A binder for this site had to cover a patch of beta sheet where methionines and tyrosines lie among lysines and an arginine, with acidic loops nearby. The chemical problem was to bury the greasy side chains without stranding the charges around them. The target was a LytTR family transcriptional regulator from an unclassified Sphingobacterium, possibly just one domain of it. Every structure and effect described here was computed, and none rests on a binding measurement.

Target sequence: MILSQANDCHLALVDIPNGNQPLKLLPSDFIFAKSMDNYCMIYFRKDGMVKKQMVRITLSRLSELLNTRSIHRCHRSFLVNFEKILVKEGNAQGFLLRFADTEDCAVISRSALESVRPYLSD

Starting binder, an 88-residue minibinder: QDDKAMAKAFIEQAQDIMNSPNKKIMKAFLKILKAYIKERMRKIKEKKGKLSEEEEEEEEEMLEDLYAILKFLKLFIEELEEEEEEQQ

Predicted structure:
């Protein structure tokens, strides 16, 4: 089994299919995705900045392609890299998640808390 | 082919606009995009029954991409308007 970053000698870009403009990214550069219908807005780091790109893909398929322990579904509309969470704020809907270098947020739903609790720091 | 190139240009321009958001530019683009979608829907109706199955699938996919851009653009405009209100 290949674990730790020291064992990622195959730091391979993941190809995320996008008919007009394929998106290639390292899973460690993925921050979160928000779905809308059959599309996701994917937030990722490129050249030191957070970029976002619309891709025709489901969150389930995106999660399968990224295949990364820290990346989980935590809301019907969000897929999140839990290693990238900067701030976690409790509210009536669950938790609001904030990330570095972007004002856009993700959400952990109340129903998802049990499944993602192991990946939340305190 | 000209229609495919036009749709691709809209998609590429929308990506640039969403990555460097400016409310005035986004609202102007939204109006143009809405007009383009209406025109495409009208042309599809005129061609009803004349398109191959593959051509219909291509037109439907193009419209879906354009509608997705429209929905995301509206979301980002709302976020910019909320930021302006918070500064007041």
């Amino acid at each position: 089994m290949i674990l730790s970053q020291a064992n990622d000698c195959h730091l391979a870009l993941v190809d995320i299919p996008n008919g007009n403009q394929p998106l290639k990214l390292l899973p460690s550069d993925f921050i979160f995705a928000k779905s809308m219908d059959n599309y996701c807005m994917i937030y990722f780091r490129k050249d030191g900045m957070v970029k976002k790109q619309m891709v025709r893909i489901t969150l389930s398929r995106l999660s399968e392609l990224l295949n990364t322990r820290s990346i989980h579904r935590c809301h019907r509309s969000f897929l999140v890299n839990f290693e990238k969470i900067l701030v976690k704020e409790g509210n009536a809907q669950g938790f609001l998640l904030r990330f570095a270098d972007t004002e856009d947020c993700a959400v952990i739903s109340r129903s998802a808390l049990e499944s993602v609790r192991p990946y939340l720091s305190d | 082919q000209d229609d495919k190139a036009m749709a691709k240009a809209f998609i590429e321009q929308a990506q640039d606009i969403m990555n460097s958001p400016n409310k005035k530019i986004m609202k102007a683009f939204l109006k143009i995009l809405k007009a383009y979608i209406k025109e495409r829907m009208r042309k599809i109706k005129e061609k009803k029954g004349k398109l191959s199955e593959e051509e219909e699938e291509e037109e439907e996919e193009m419209l879906e991409d354009l509608y997705a851009i429209l929905k995301f653009l509206k979301l980002f405009i709302e976020e910019l308007e909320e930021e302006e209100e918070e500064q007041q």

The binder met the sheet with its first and third helices. From helix 1, Q15, M18 and N19 hydrogen-bonded along the target strand bearing K52 and M54. From helix 3, I69, F72 and F76 together covered the target's M36, M41 and M54, while E61, E64 and D65 gathered around its R56. Each trial altered the template, meaning the best design so far.

The first trial, M18->A, made the binder much less likely to bind, by the model. In helix 1, M18 had rested against the target's M41 while its backbone hydrogen-bonded to K52. The variant could not be placed with confidence. Alanine keeps the backbone, so the missing hydrophobic side chain was the probable cause.

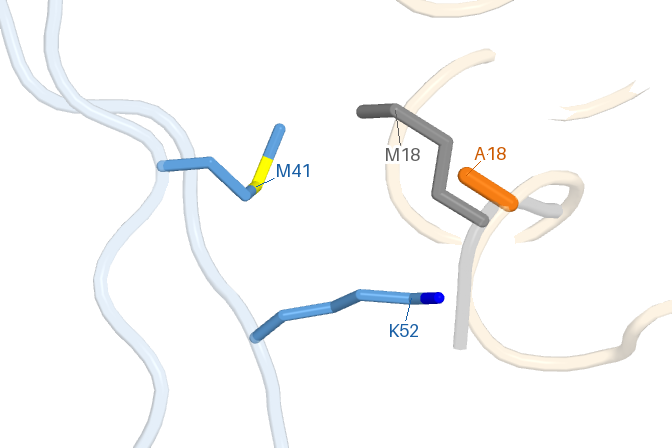
M18->A overlaid on the template's pose beside M41 and K52, with the old side chain gray, the new one orange and target residues blue. Throughout, dashed lines are the polar contacts of just the one model drawn; some don't hold up in repeat predictions, and the text doesn't count them.

With Q15->Y/F72->L, the modelled chance of binding fell steeply. Q15 had lain along the target's Q53 and M54 and hydrogen-bonded to the M54 backbone, while F72 had sat among M36, M41 and M54. No reliable complex emerged, and with both helices altered, neither substitution could be blamed individually.

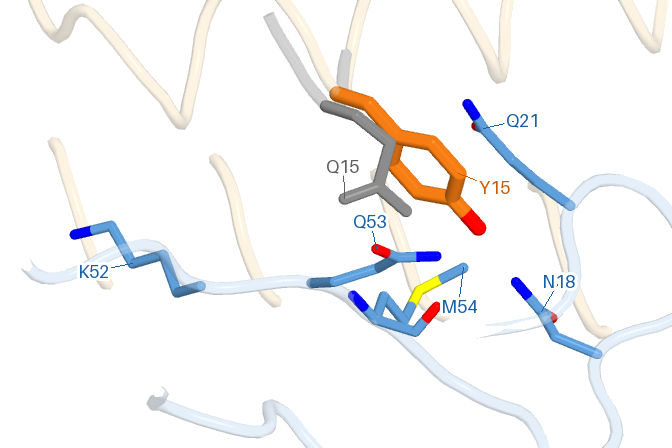
Q15->Y overlaid on the template's pose, near the target's K52, Q53 and M54.

The third trial, E61->Q, gave a design that the model considered more likely to bind. This helix 3 glutamate had leaned on the target's R56 and made a backbone hydrogen bond to it, but no salt bridge. Glutamine kept only the side-by-side contact, so the contacts did not explain the gain. Perhaps removing a charge eased repulsion in a very acidic stretch of the binder. Q61 was carried forward.

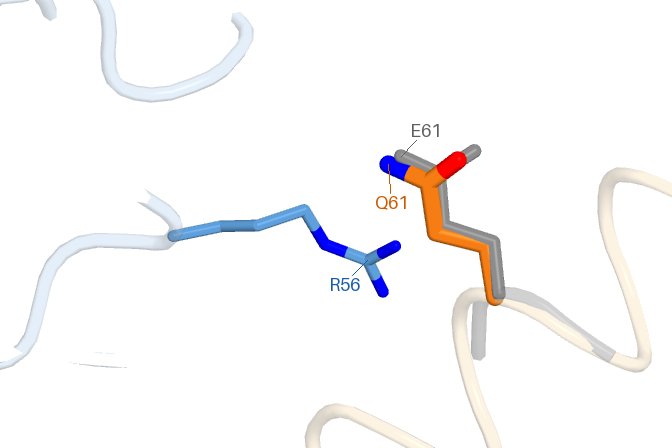
E61->Q beside the target's R56.

E64->N left the predicted likelihood of binding about where it was. The shorter, neutral asparagine gave up the salt bridge to the target's R56 and only grazed Y39, while farther along helix 3, L75 regained contact with the target's K34. The salt bridge appeared dispensable here. The template kept E64.

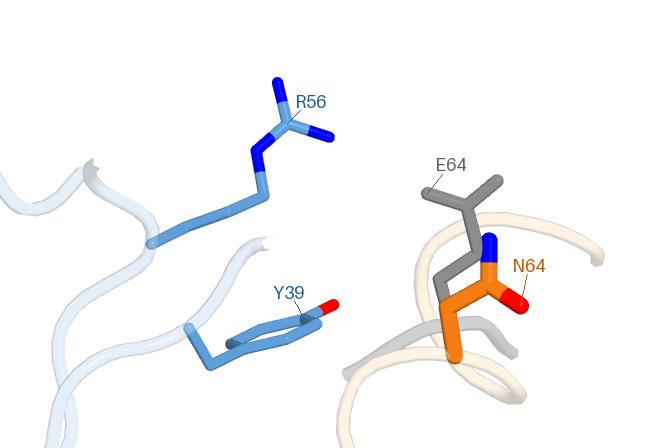
E64->N with the target's Y39 and R56.

Next came E64->Y/F76->A, which the model judged far less likely to bind. The pair removed both the E64 salt bridge and the ring that had lain against the target's M41 and K52, and no trustworthy placement was found. Since the bridge had just proved expendable, losing F76 was a reasonable suspect, although a bulky tyrosine at 64 could also have interfered.

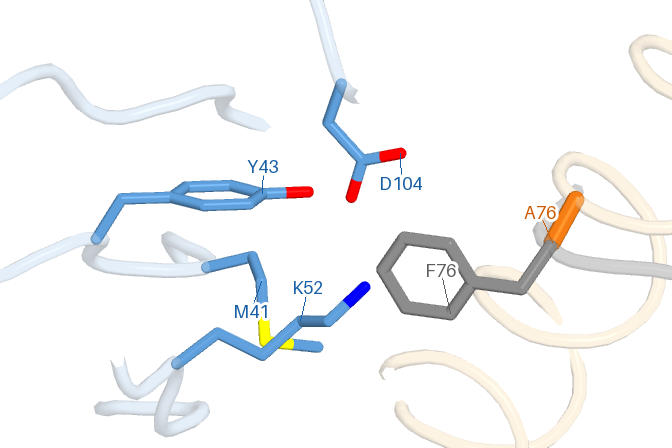
F76->A among the target's M41, Y43, K52 and D104.

In the sixth trial, Q15->N, binding became much less likely in the prediction, and the complex was too uncertain to interpret. Asparagine offers the same amide as glutamine on a chain one methylene shorter. The hydrogen bond to the target's M54 backbone probably needed that extra reach, since a strand backbone can hardly move to meet its partner.

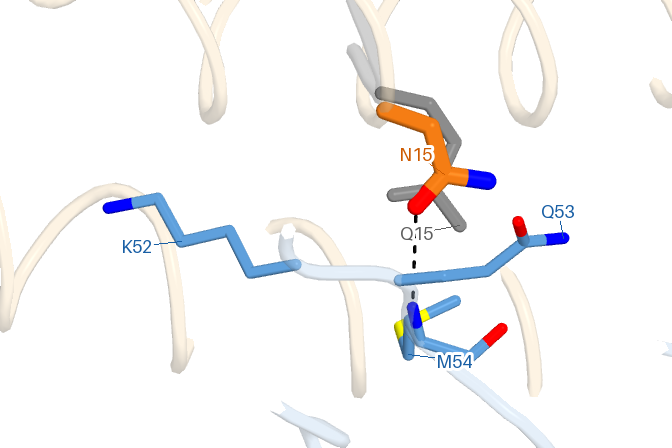
Q15->N next to the target's K52, Q53 and M54.

M18->V also left the binder far less likely to bind, by the model, with no dependable binding mode. Valine is hydrophobic, but it is short, branched close to the backbone and less comfortable in a helix. Taken with alanine, it suggested that contact with the target's M41 required methionine's length.

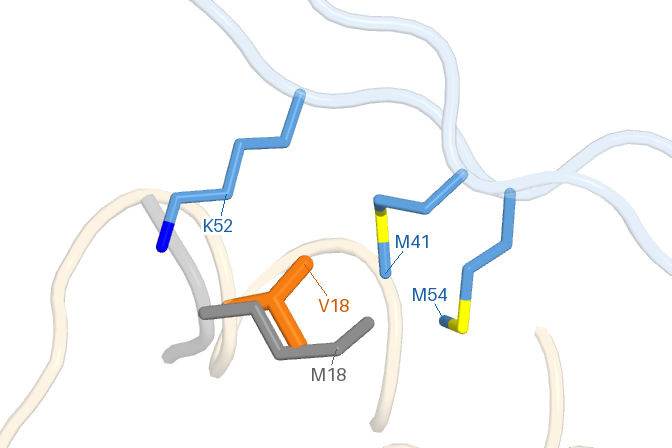
M18->V with the target's M41, K52 and M54.

The eighth trial, A68->Y, made the design much more likely to bind, according to the model. The alanine, in the middle of helix 3's binding face, had touched the target's Y39 and M54. Tyrosine left M54, spread across M36, D37 and Y39, and hydrogen-bonded to D37. Its ring seemed to fill unused space while its hydroxyl suited the acidic loop. The gain came even though the binder's E64 traded its R56 salt bridge for contact with Y39, and K71 lost its bridge to D37. Y68 joined Q61 in the template.

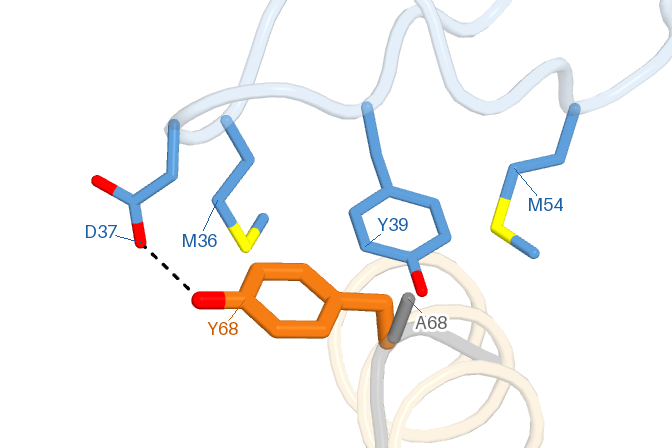
A68->Y among the target's M36, D37, Y39 and M54.

Q61->R/F72->Y sharply lowered the computed prospect of binding. In this template Q61 hydrogen-bonded to the target's Y39 and R56, and F72 touched M36, Y39, M41 and M54. The variant had no credible docking arrangement. Arginine would put a positive charge beside R56, and tyrosine a hydroxyl among the methionines; either could have been costly.

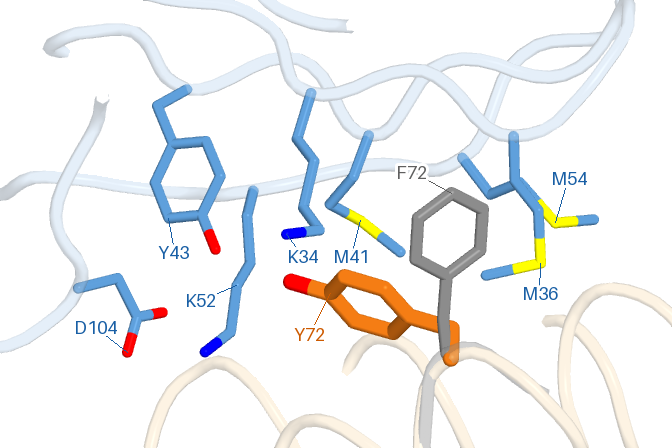
F72->Y overlaid on the template's pose, with target residues including M36, M41 and M54.

After L75->N, the model found binding far less likely and could not settle on a complex. This helix 3 leucine had lain against the target's K34. Much of a lysine side chain is hydrocarbon, which leucine covers well and a small amide covers poorly. Asparagine may also have weakened the helix.

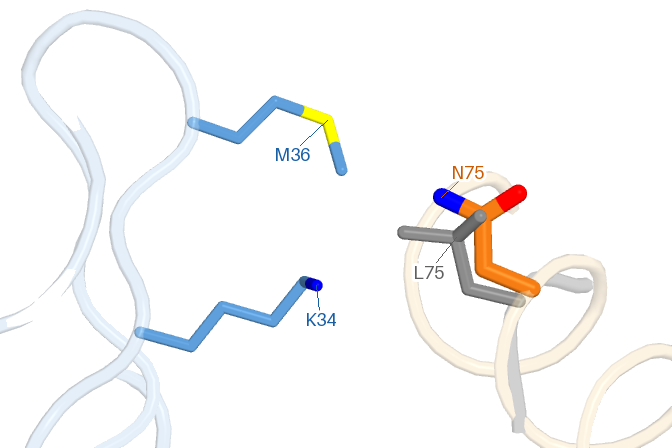
L75->N overlaid on the template's pose, beside the target's K34 and M36.

The eleventh trial repeated M18->V, now with Y68 present, and the design was again much less likely to bind in the model. M18 had still been touching the target's M41, and the valine variant again lacked a convincing fit. The improvement on helix 3 evidently could not compensate for a short side chain on helix 1.

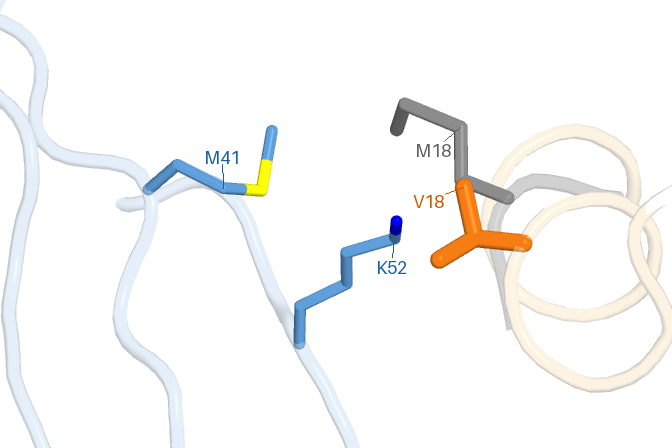
M18->V overlaid on the template's pose, near the target's M41 and K52.

Q15->Y, this time alone, brought a large drop in the predicted likelihood of binding. The binder docked differently, with the tyrosine against the target's Y39, M54 and V55 and hydrogen-bonded to the target's N18. Glutamine's bond to the M54 backbone was gone. With both a shorter amide and a larger ring faring badly, the original arrangement seemed to depend on glutamine's particular length and chemistry.

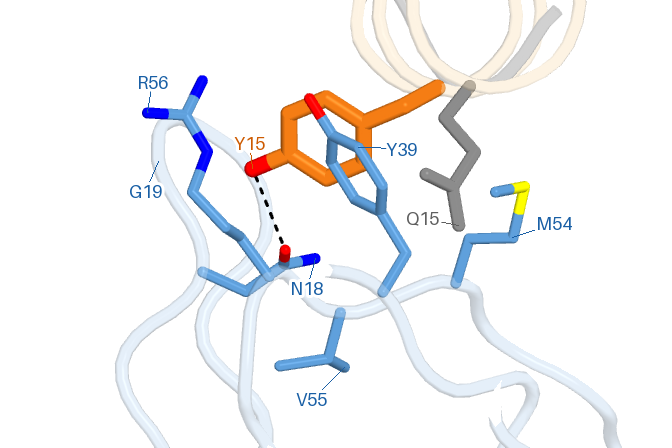
Q15->Y near the target's N18, Y39, M54 and V55, with the old binder laid onto the new pose.

For F72->Y/F76->L, the model's verdict was a design far less likely to bind. Y72 stayed on the target's M36, M41 and M54 but left Y39, while L76 made no consistent contact. Helix 1 shifted too: M18 moved from M41 to M54 and lost its backbone bond to K52, and N19 no longer lay against K52. The binder's E64 and D65 gained salt bridges to R56, which did not make up the loss. The leucine's lost contact suggested that position 76 needed a larger side chain, but the two substitutions were not separated.

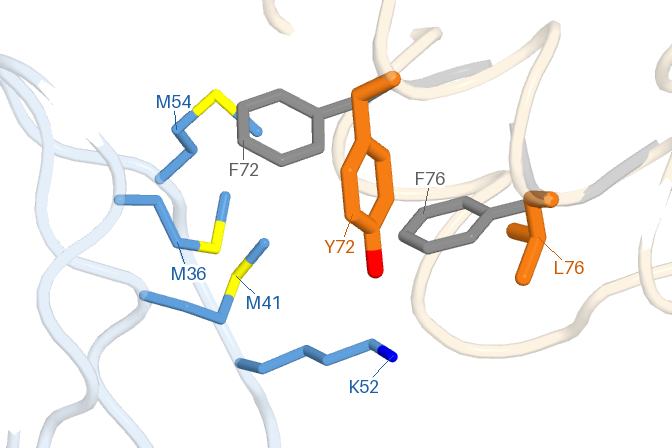
F72->Y/F76->L with the target's M36, M41, K52 and M54, the old binder laid onto the new pose.

The fourteenth trial, E79->Q/E83->R, yielded a binder more likely to bind, by the model. Toward the end of helix 3, E79 had sat close to the target's D104, like charge against like, and E83 had made no lasting contact. Q79 merely brushed D104, whereas R83 formed a salt bridge with it, lay along E103 and hydrogen-bonded to the E103 backbone. Relieved repulsion and new attraction could both have helped, and their shares were unknown. Both substitutions entered the template.

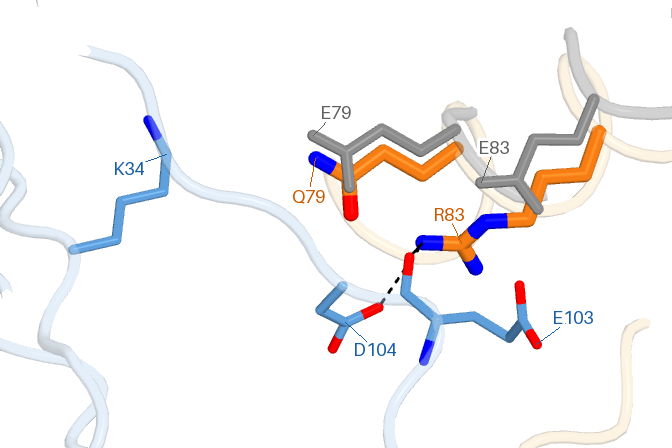
E79->Q/E83->R facing the target's K34, E103 and D104.

E64->M made binding much less likely in the computed complex. Glutamate had rested on the target's Y39; methionine held no stable contact, and the binder adopted another pose. Because asparagine had been tolerated in an earlier template, a polar residue may have mattered more than the charge, though the contacts left the reason unclear.

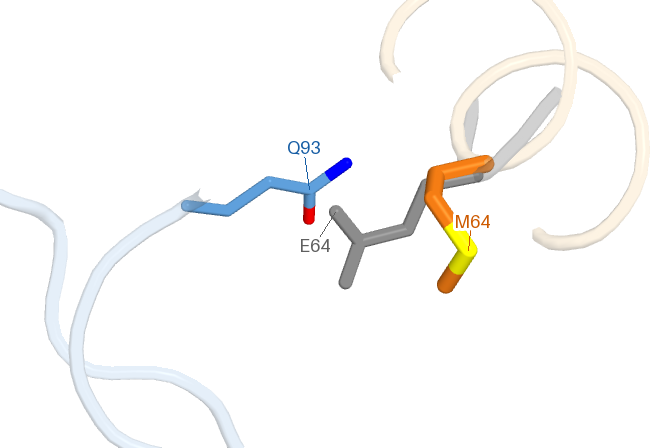
E64->M with the target's Q93, the old binder laid onto the new pose.

With P21->N/I69->M, the design was about as likely to bind as the template, by the model. N21, in the loop after helix 1, added a hydrogen bond to the target's K52 where proline had made no regular contact. M69 touched the target's M54 just as isoleucine had. The extra bond brought no net benefit, and neither substitution was kept.

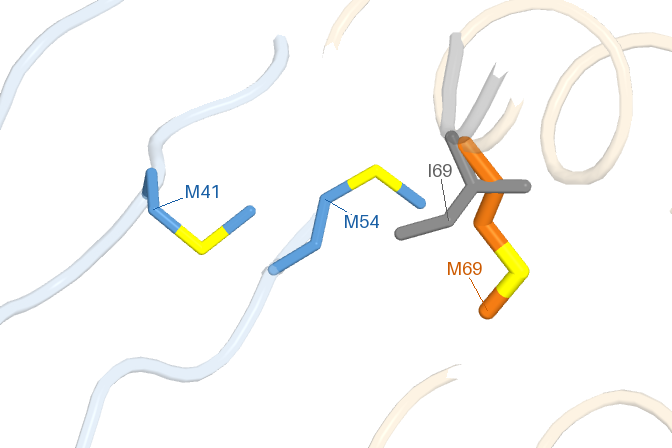
I69->M beside the target's M41 and M54.

F76->R produced a variant that the model rated far less likely to bind and could not dock with any certainty. The phenylalanine had covered the target's M41 and K52. Arginine would replace that nonpolar ring with a positive charge beside a lysine, plausibly spoiling both fit and electrostatics. Here, position 76 was changed alone, which strengthened the case for its ring.

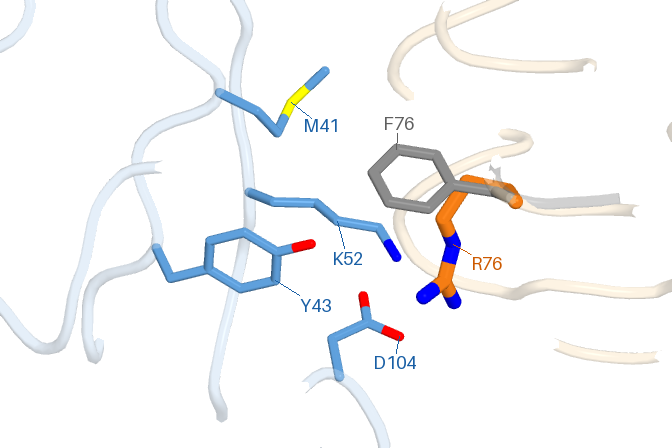
F76->R overlaid on the template's pose, among the target's M41, Y43, K52 and D104.

The best design overall came from the fourteenth trial and carried E61->Q/A68->Y/E79->Q/E83->R. By the model, it was much more likely to bind than the starting design, and its interface was predicted with confidence.

Final sequence: QDDKAMAKAFIEQAQDIMNSPNKKIMKAFLKILKAYIKERMRKIKEKKGKLSEEEEEEEEQMLEDLYYILKFLKLFIEQLEEREEEQQ

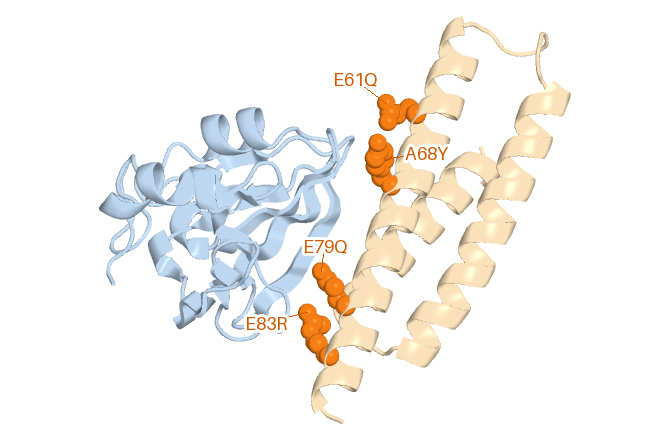
The whole final complex, with the target pale blue, the binder pale orange and side chains that differ from the start as orange spheres.

For this target, the predictions favored a nonpolar center held in register by hydrogen bonds to a strand. On binder helix 1, that meant glutamine at 15 reaching the target's M54 backbone and methionine at 18 reaching M41, with N19 retained, though untested, beside K52. On helix 3, it meant phenylalanine at 76 over M41 and K52, leucine at 75 against K34, and a hydrophobic residue at 69 on M54. F72 among the methionines also looked worth keeping, although it was never changed alone.

Around that center, the model favored tyrosine at 68 to cover the target's Y39 and bond to D37, neutral glutamine at 61 beside R56, and a polar residue at 64. Near the target's E103 and D104, it preferred glutamine at 79 together with arginine at 83. The predictions argued against shortening the side chains at 15 or 18, a ring at 15, methionine at 64, a small polar residue at 75, and positive charge at 76. Extra salt bridges to R56 were no substitute for a well-fitted center.